# Shaping a nanobody against a Ferroplasma DUF167 protein

The surface this binder covers takes in the end of a helix, the loop that follows it and several neighbouring strands. It belongs to a DUF167 domain-containing protein from Ferroplasma sp., and the binder is a nanobody of 120 residues.

The target, which may be one domain of the protein: MANYINVHVHRGKSGISPGKEWYDVYTMEPFENNRANRDIINQLSKYFNIDYRSIEIARGPTSRKKVIKIND

The starting nanobody: QVQLQESGGGLVQPGGSLRLSCAASGSISRHATMGWYRQTPGNQRELVATINPLGMTKYADSLKGRFTISRENAENTVYLQMNSLKPEDTAIYYCKYRQFLPFSGDVTYWGQGTQVTVSS

Co-folded model of the target and the binder:
Amino acid sequence: MANYINVHVHRGKSGISPGKEWYDVYTMEPFENNRANRDIINQLSKYFNIDYRSIEIARGPTSRKKVIKIND
Amino acid sequence: QVQLQESGGGLVQPGGSLRLSCAASGSISRHATMGWYRQTPGNQRELVATINPLGMTKYADSLKGRFTISRENAENTVYLQMNSLKPEDTAIYYCKYRQFLPFSGDVTYWGQGTQVTVSS
Repeated sequence: MANYINVHVHRGKSGISPGKEWYDVYTMEPFENNRANRDIINQLSKYFNIDYRSIEIARGPTSRKKVIKIND
Repeated sequence: QVQLQESGGGLVQPGGSLRLSCAASGSISRHATMGWYRQTPGNQRELVATINPLGMTKYADSLKGRFTISRENAENTVYLQMNSLKPEDTAIYYCKYRQFLPFSGDVTYWGQGTQVTVSS
């Protein structure tokens, strides 16, 4: 079973702000594919209390607007 | 600030059932992880169950199958259904509310606890 969430990425001090339709995720890592994306996944792992390996970017790996798949 | 009010504890015979409730109020968010922990005298609080903002649940291995956590989204209330209760389930049960904030990180609130006593 999988959950999908929308994430909007912003430059700034690490943190997550939940909203009605998306999560705003802040990172100071460069917006290059692997660095910011790894940080976003790590933050979501802590936020949801789940293993980071269950989190993947389903859409928008190079976009600040991403769809995240969370496998249960 | 978040205030948590537990209810539903009490005295029950072995084999019985109880449903605990925890209502959150104040500056609350439905995007928090909530859960139940329990503590016996002389021991640390131990995990019973959690439910995250996506509805994913986690249970202590020894309690899975007897206890069920659920959440009423409209009222920011979590429940713990406890079935087949045993004397070793006797403890103070605490509600926990956990939320990440952009600048504060992980913010945790605890309830005052509700006593569950299973008399043999």

Every structure and every effect on binding described here comes from computation, not experiment. Residues are numbered sequentially along each chain, not by an antibody scheme. Substitutions are always in the binder, and each candidate is made from the running best and compared with it.

## Around the target's F48 and N49

Are T33I in CDR1 and S104N in CDR3 harmful or helpful to the modelled complex? Helpful, and both join the running best. T33 only grazes the target's Y47, whereas I33 rests against its F48 and N49. The binder's K58 also gains a hydrogen bond to N49, and its F103 meets the target's Y26. Position 104 makes no lasting contact either way, so isoleucine's larger nonpolar surface is the likelier cause, though the pairing leaves that unproven.

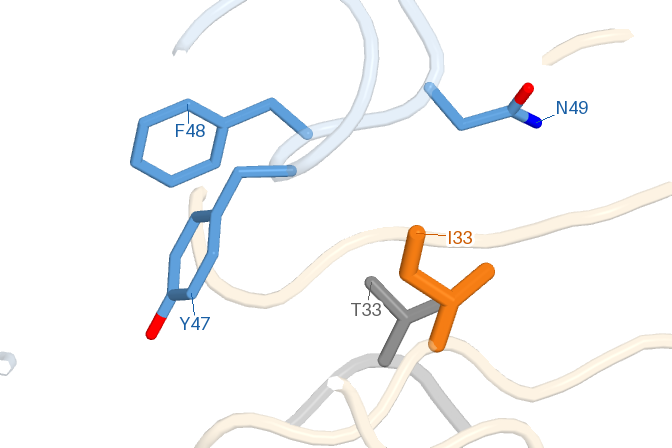
T33I beside the target's Y47, F48 and N49, with the old side chain gray, the new one orange and target residues blue. These views use one predicted model apiece and draw its polar contacts as dashes; the text follows the consensus of the predictions, so the two can differ.

Would you class N52Y with L54M, both in CDR2, as raising, lowering or preserving predicted affinity? They lower it sharply, and no reliable pose emerges. In the running best, N52 lies against the target's F48 and hydrogen-bonds to its backbone, while L54 touches its N3 and F48. Tyrosine may be too large to keep that bond, but either substitution could be responsible.

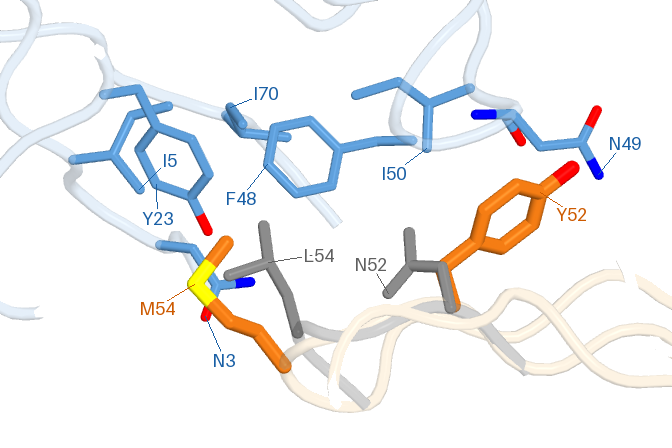
N52Y and L54M laid onto the earlier pose, near the target's N3, F48 and N49.

Could I33T with T50S in CDR2 strengthen predicted binding? No, it likely weakens it. Threonine only brushes the target's Y47 and F48, giving up isoleucine's packing. S50 forms a hydrogen bond to the target's N49, which T50 scarcely reached, but the binder's K58 loses its own. One polar contact seems to replace another, leaving the lost packing uncompensated.

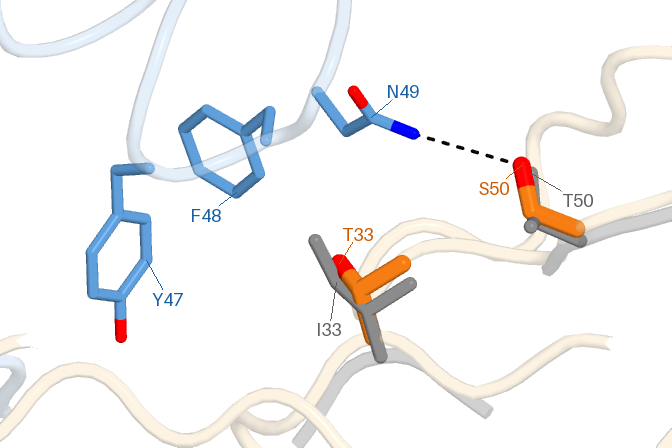
I33T and T50S with the target's Y47, F48 and N49.

Does M56I in CDR2 help or harm the modelled complex? Neither; it is roughly neutral and is not kept. Methionine spans the target's I50, I70 and D72. The shorter isoleucine misses I70, while the binder's L54 picks up the target's I5, so the nonpolar contacts may balance out.

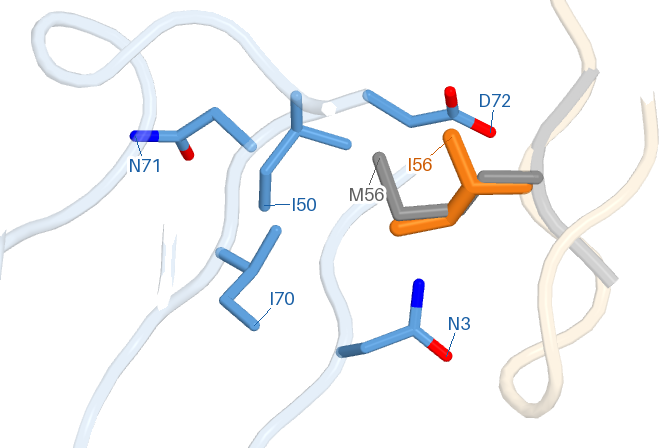
M56I near the target's I50, I70 and D72.

## CDR3 and the target's strand at I16

How would you classify the predicted effect of D106E in CDR3? It is neutral, and D106 stays. Neither acid holds a contact with the target. The binder's R98 loses its hydrogen bond to the backbone of the target's K46, and F103 leaves the target's Y26, which suggests that neither contact is essential.

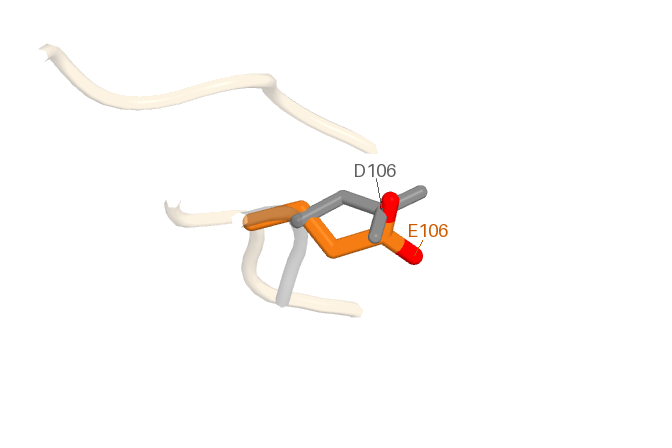
D106E, with no target residue close enough to draw.

Might I28V in CDR1 with P102I in CDR3 boost predicted binding? Yes, it likely does, and both are carried forward. Proline skims the target's I16, but isoleucine settles across G15, I16, S17 and Y26, and the binder's F103 gains the target's K13. Residue 28 stays clear of the target in both forms. The probable gain comes from a branched side chain covering the strand, where G15 has no side chain to obstruct it.

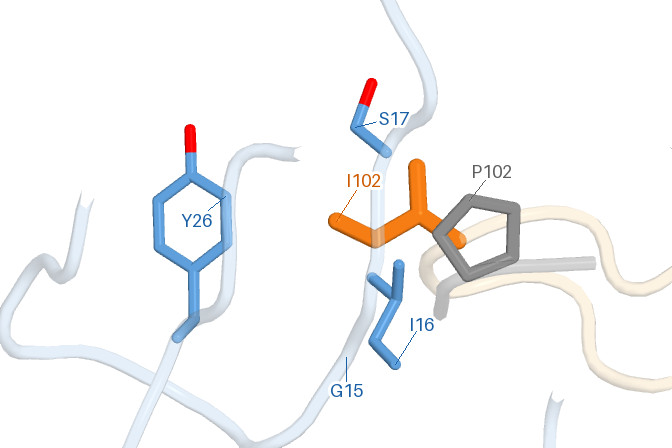
P102I with the target's G15, I16, S17 and Y26.

Are N52L and I102S together good or bad for the modelled complex? Very bad, with no dependable pose. Leucine is close to asparagine in size, but its side chain cannot hydrogen-bond to the backbone of the target's F48. Serine offers little of the surface that I102 spreads over the strand. Either loss, or both, could explain the result.

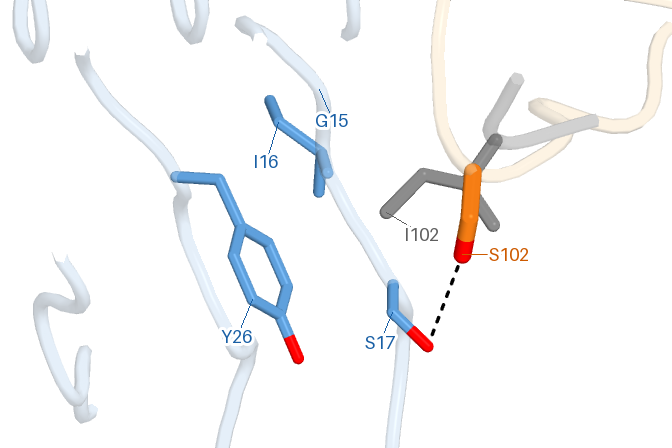
I102S beside the target's G15, I16, S17 and Y26.

## CDR2 and CDR3 on either side of the target's helix

Do L54I and M56I together enhance, reduce or maintain predicted affinity? They reduce it. I54 keeps the target's F48 but loses N3, I56 again misses I70, and the binder's F103 leaves the target's K13. M56I alone was neutral in an earlier design, so suspicion falls on position 54, where branching nearer the backbone may spoil the fit.

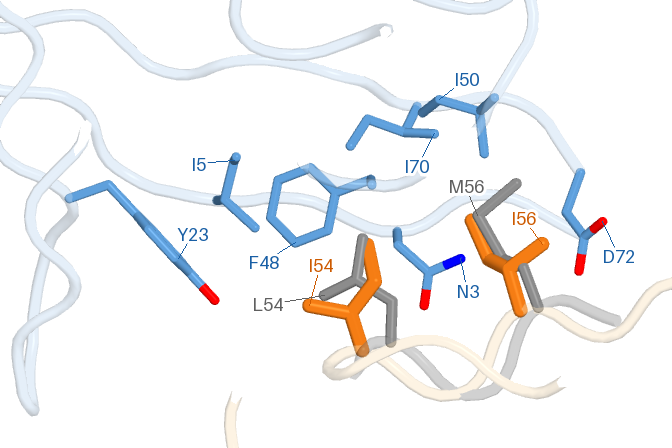
L54I and M56I among the target's N3, F48, I50, I70 and D72.

Could P53N in CDR2 with F103W in CDR3 tighten the predicted binding? No, it likely loosens it. N53 trades proline's packing against the target's F48 for a hydrogen bond to Y23. W103 keeps the target's K13, bonds to its backbone and reaches Y26, and the binder's T50 bonds to the target's N49. Because polar groups must shed water to pair up, these bonds may not repay the loss of proline's packing and rigidity, though tryptophan could share the blame.

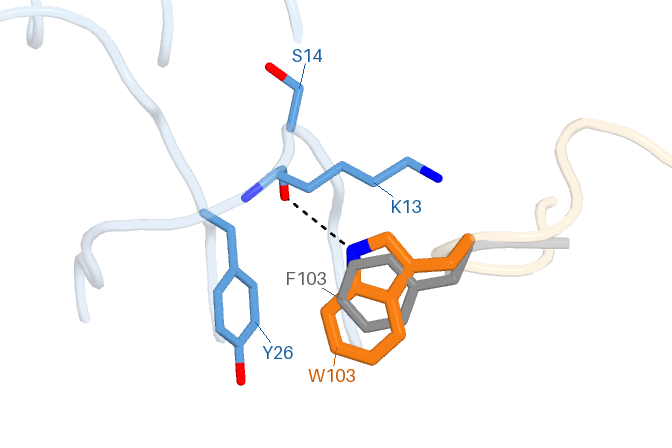
F103W with the target's K13, S14 and Y26.

Is F100E in CDR3 helpful or harmful to the modelled complex? Neither, and F100 stays. Phenylalanine touches the target's G15, I16 and Y47, while glutamate keeps only Y47, and the bond from the binder's R98 to the target's K46 disappears. That so large a chemical change costs so little suggests the aromatic ring is dispensable.

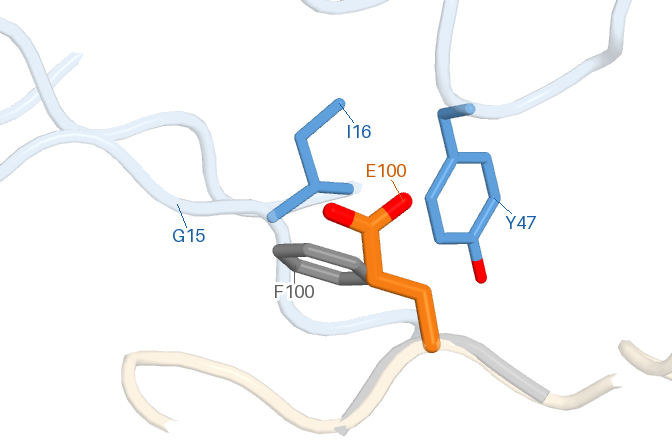
F100E near the target's G15, I16 and Y47.

On its own, does L54M rate as enhancing, reducing or neutral for predicted affinity? Strongly reducing. Methionine keeps the target's N3 and F48 and adds I5 and I70, but the binder's P53 comes away from F48. The longer side chain may push CDR2 out of position, so touching more residues need not mean fitting better. This substitution could also account for the earlier drop alongside N52Y.

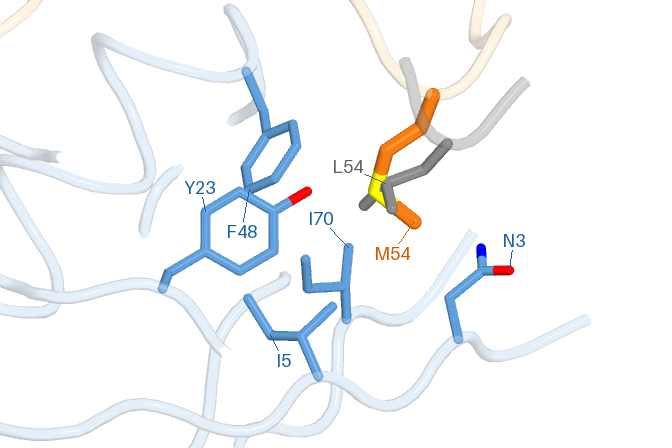
L54M among the target's N3, I5, F48 and I70.

Can N52S with F100M improve predicted binding? No, it likely weakens it greatly, and the pose becomes uncertain. Serine can hydrogen-bond but may be too short to reach the backbone of the target's F48 as asparagine does. Methionine replaces the ring that lay on the target's G15, I16 and Y47. Since position 100 tolerates even glutamate, N52S is the stronger suspect.

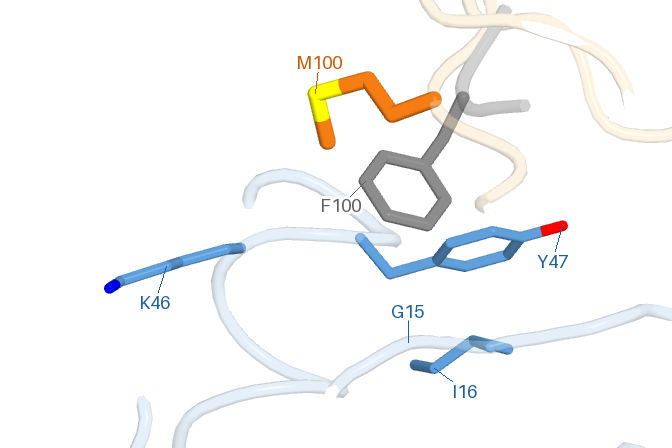
F100M laid onto the earlier pose, near the target's G15, I16, K46 and Y47.

## CDR1 and CDR3 across the target's helix and strand

Does restoring two starting residues, with I33T and I102P, harm or help the modelled complex? It harms it badly. T33 makes only glancing contact with the target's Y47, F48 and N49, and P102 keeps just I16 from the patch that isoleucine covered. Packing thins in two places at once, which probably explains the size of the drop.

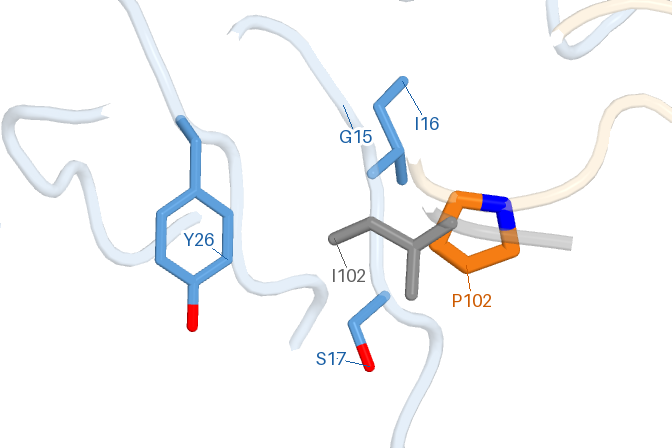
I102P with the target's G15, I16, S17 and Y26.

Where do the larger side chains of I33R and I102W leave predicted affinity: higher, lower or level? Much lower. R33 lies on the target's Y47 instead of F48 and N49, and W102 retains only S17. Elsewhere, the binder's F100 moves from the target's Y47 to S17 and P18, L54 gains I5, and R98 and F103 lose their holds on K46 and K13. This rearrangement suggests that one or both newcomers cannot fit where isoleucine sat.

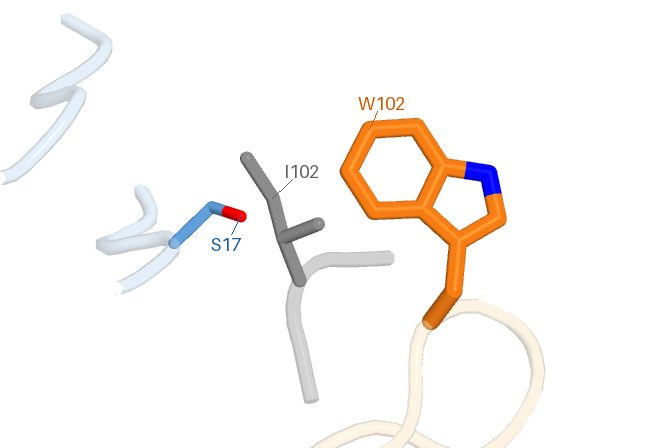
I102W and the target's S17, with the old binder laid onto the new pose.

Could R30S in CDR1 with I102P raise predicted affinity? No, it likely lowers it. R30 only skirts the target's G19 and K20, and serine makes no stable contact. P102 holds the target's I16 and S17 but not G15 or Y26, which is probably the greater loss. The drop is smaller than when I33T accompanied I102P, consistent with both isoleucines contributing.

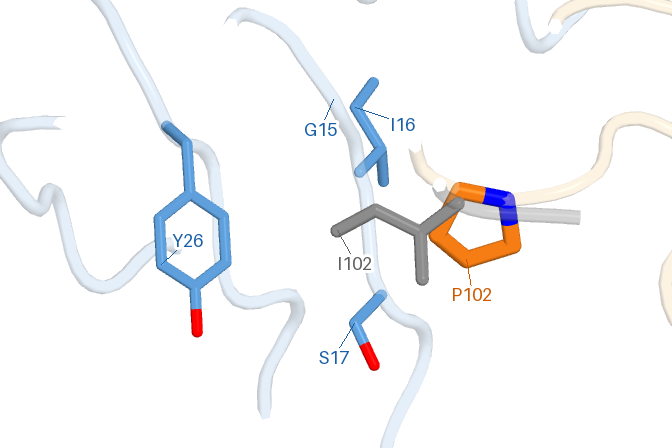
I102P beside the target's G15, I16, S17 and Y26.

## The binder's contacts along the target's K46, Y47 and F48

Are L54F and F100L a help or a hindrance to the modelled complex? A severe hindrance. F54 adds the target's I5 and I70 to N3 and F48, just as methionine did. L100 keeps the target's Y47 but leaves G15 and I16, and the binder's T50 gains a hydrogen bond to the target's N49. The resemblance to L54M suggests crowding at position 54, although this pair alone cannot prove it.

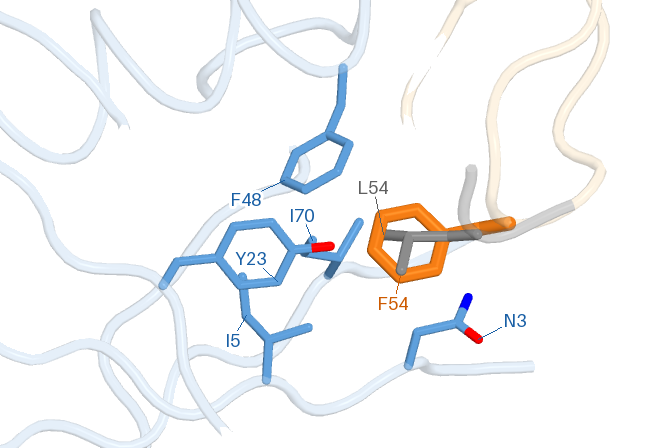
L54F among the target's N3, I5, F48 and I70.

Would you call I33M enhancing, reducing or neutral for predicted affinity? Reducing. Methionine meets the same target residues as isoleucine, F48 and N49. The binder's R98 loses its bond to the target's K46, but neutral candidates lose that too, so the contacts do not explain the decline. Perhaps a flexible chain pays more to be held still than a compact, branched one.

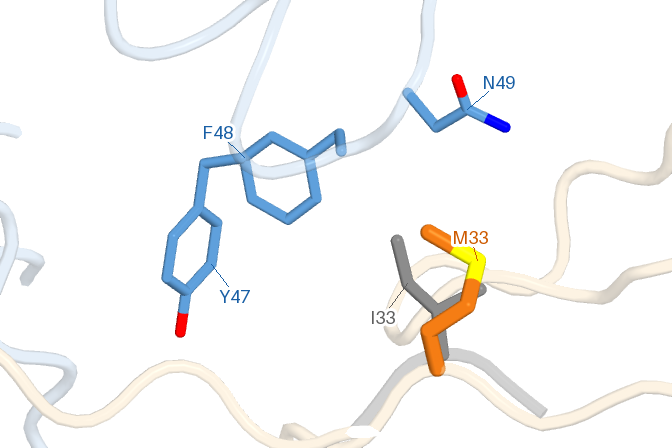
I33M with the target's Y47, F48 and N49.

Could F100L by itself boost predicted binding? Yes, it likely does, and it enters the running best. Leucine leaves the target's G15 and I16 and sits against K46 and Y47, where its smaller shape may suit the helix better. The gain comes even though the binder's R98, I102 and F103 lose their contacts with the target's K46, S17 and K13, respectively. It also points to L54F as the source of the earlier pair's large drop.

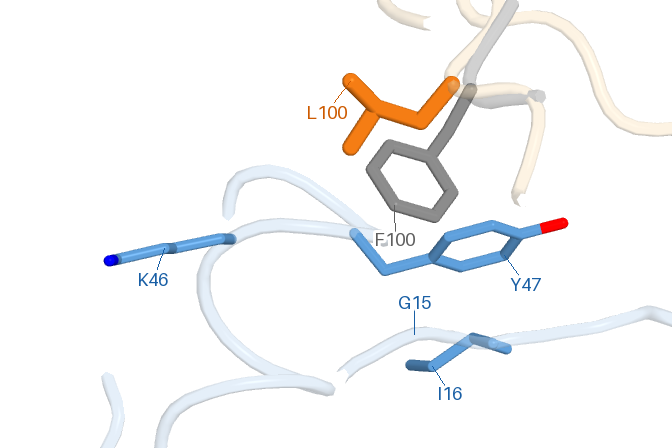
F100L near the target's G15, I16, K46 and Y47.

## What this target wants from a binder

The best design overall carries I28V, T33I, F100L, P102I and S104N. It is predicted to bind far better than the starting nanobody, and its interface is modelled with confidence.

Its sequence: QVQLQESGGGLVQPGGSLRLSCAASGSVSRHAIMGWYRQTPGNQRELVATINPLGMTKYADSLKGRFTISRENAENTVYLQMNSLKPEDTAIYYCKYRQLLIFNGDVTYWGQGTQVTVSS

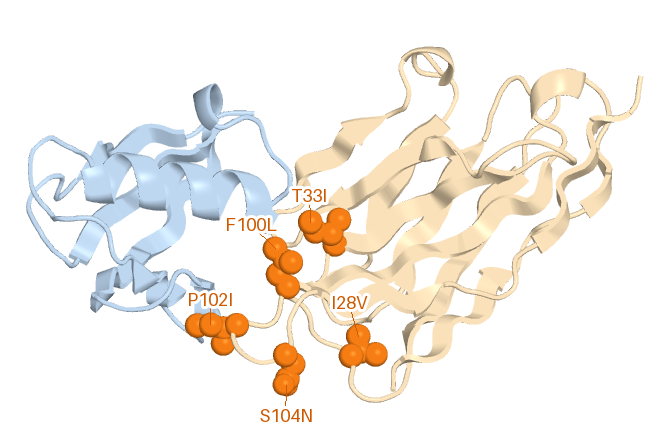
The whole final complex, with the target pale blue, the binder pale orange and the side chains that differ from the start as orange spheres.

The predictions favor a close fit around the target's F48, made by the binder's I33, N52, P53 and L54. Position 33 does best with a compact, branched hydrophobic residue. Position 54 prefers leucine over methionine, and probably over phenylalanine and isoleucine. The binder's N52 supplies a hydrogen bond to the F48 backbone, and every candidate that replaces it loses a reliable pose, though each also carries another substitution. Nearby, the binder's K58 bonds to the target's N49, and position 56 accepts methionine or isoleucine against the target's I50.

In CDR3, the predictions favor leucine at 100 against the target's K46 and Y47, and isoleucine at 102 across its G15, I16 and Y26. V28 and N104 come along with other substitutions and have no demonstrated benefit of their own.

The predictions argue against enlarging position 54, shrinking or bulking up the isoleucines at 33 and 102, disturbing N52, or trading packing for extra hydrogen bonds. On this surface, they reward medium-sized aliphatic side chains that fit their sites more than side chains that simply reach more residues.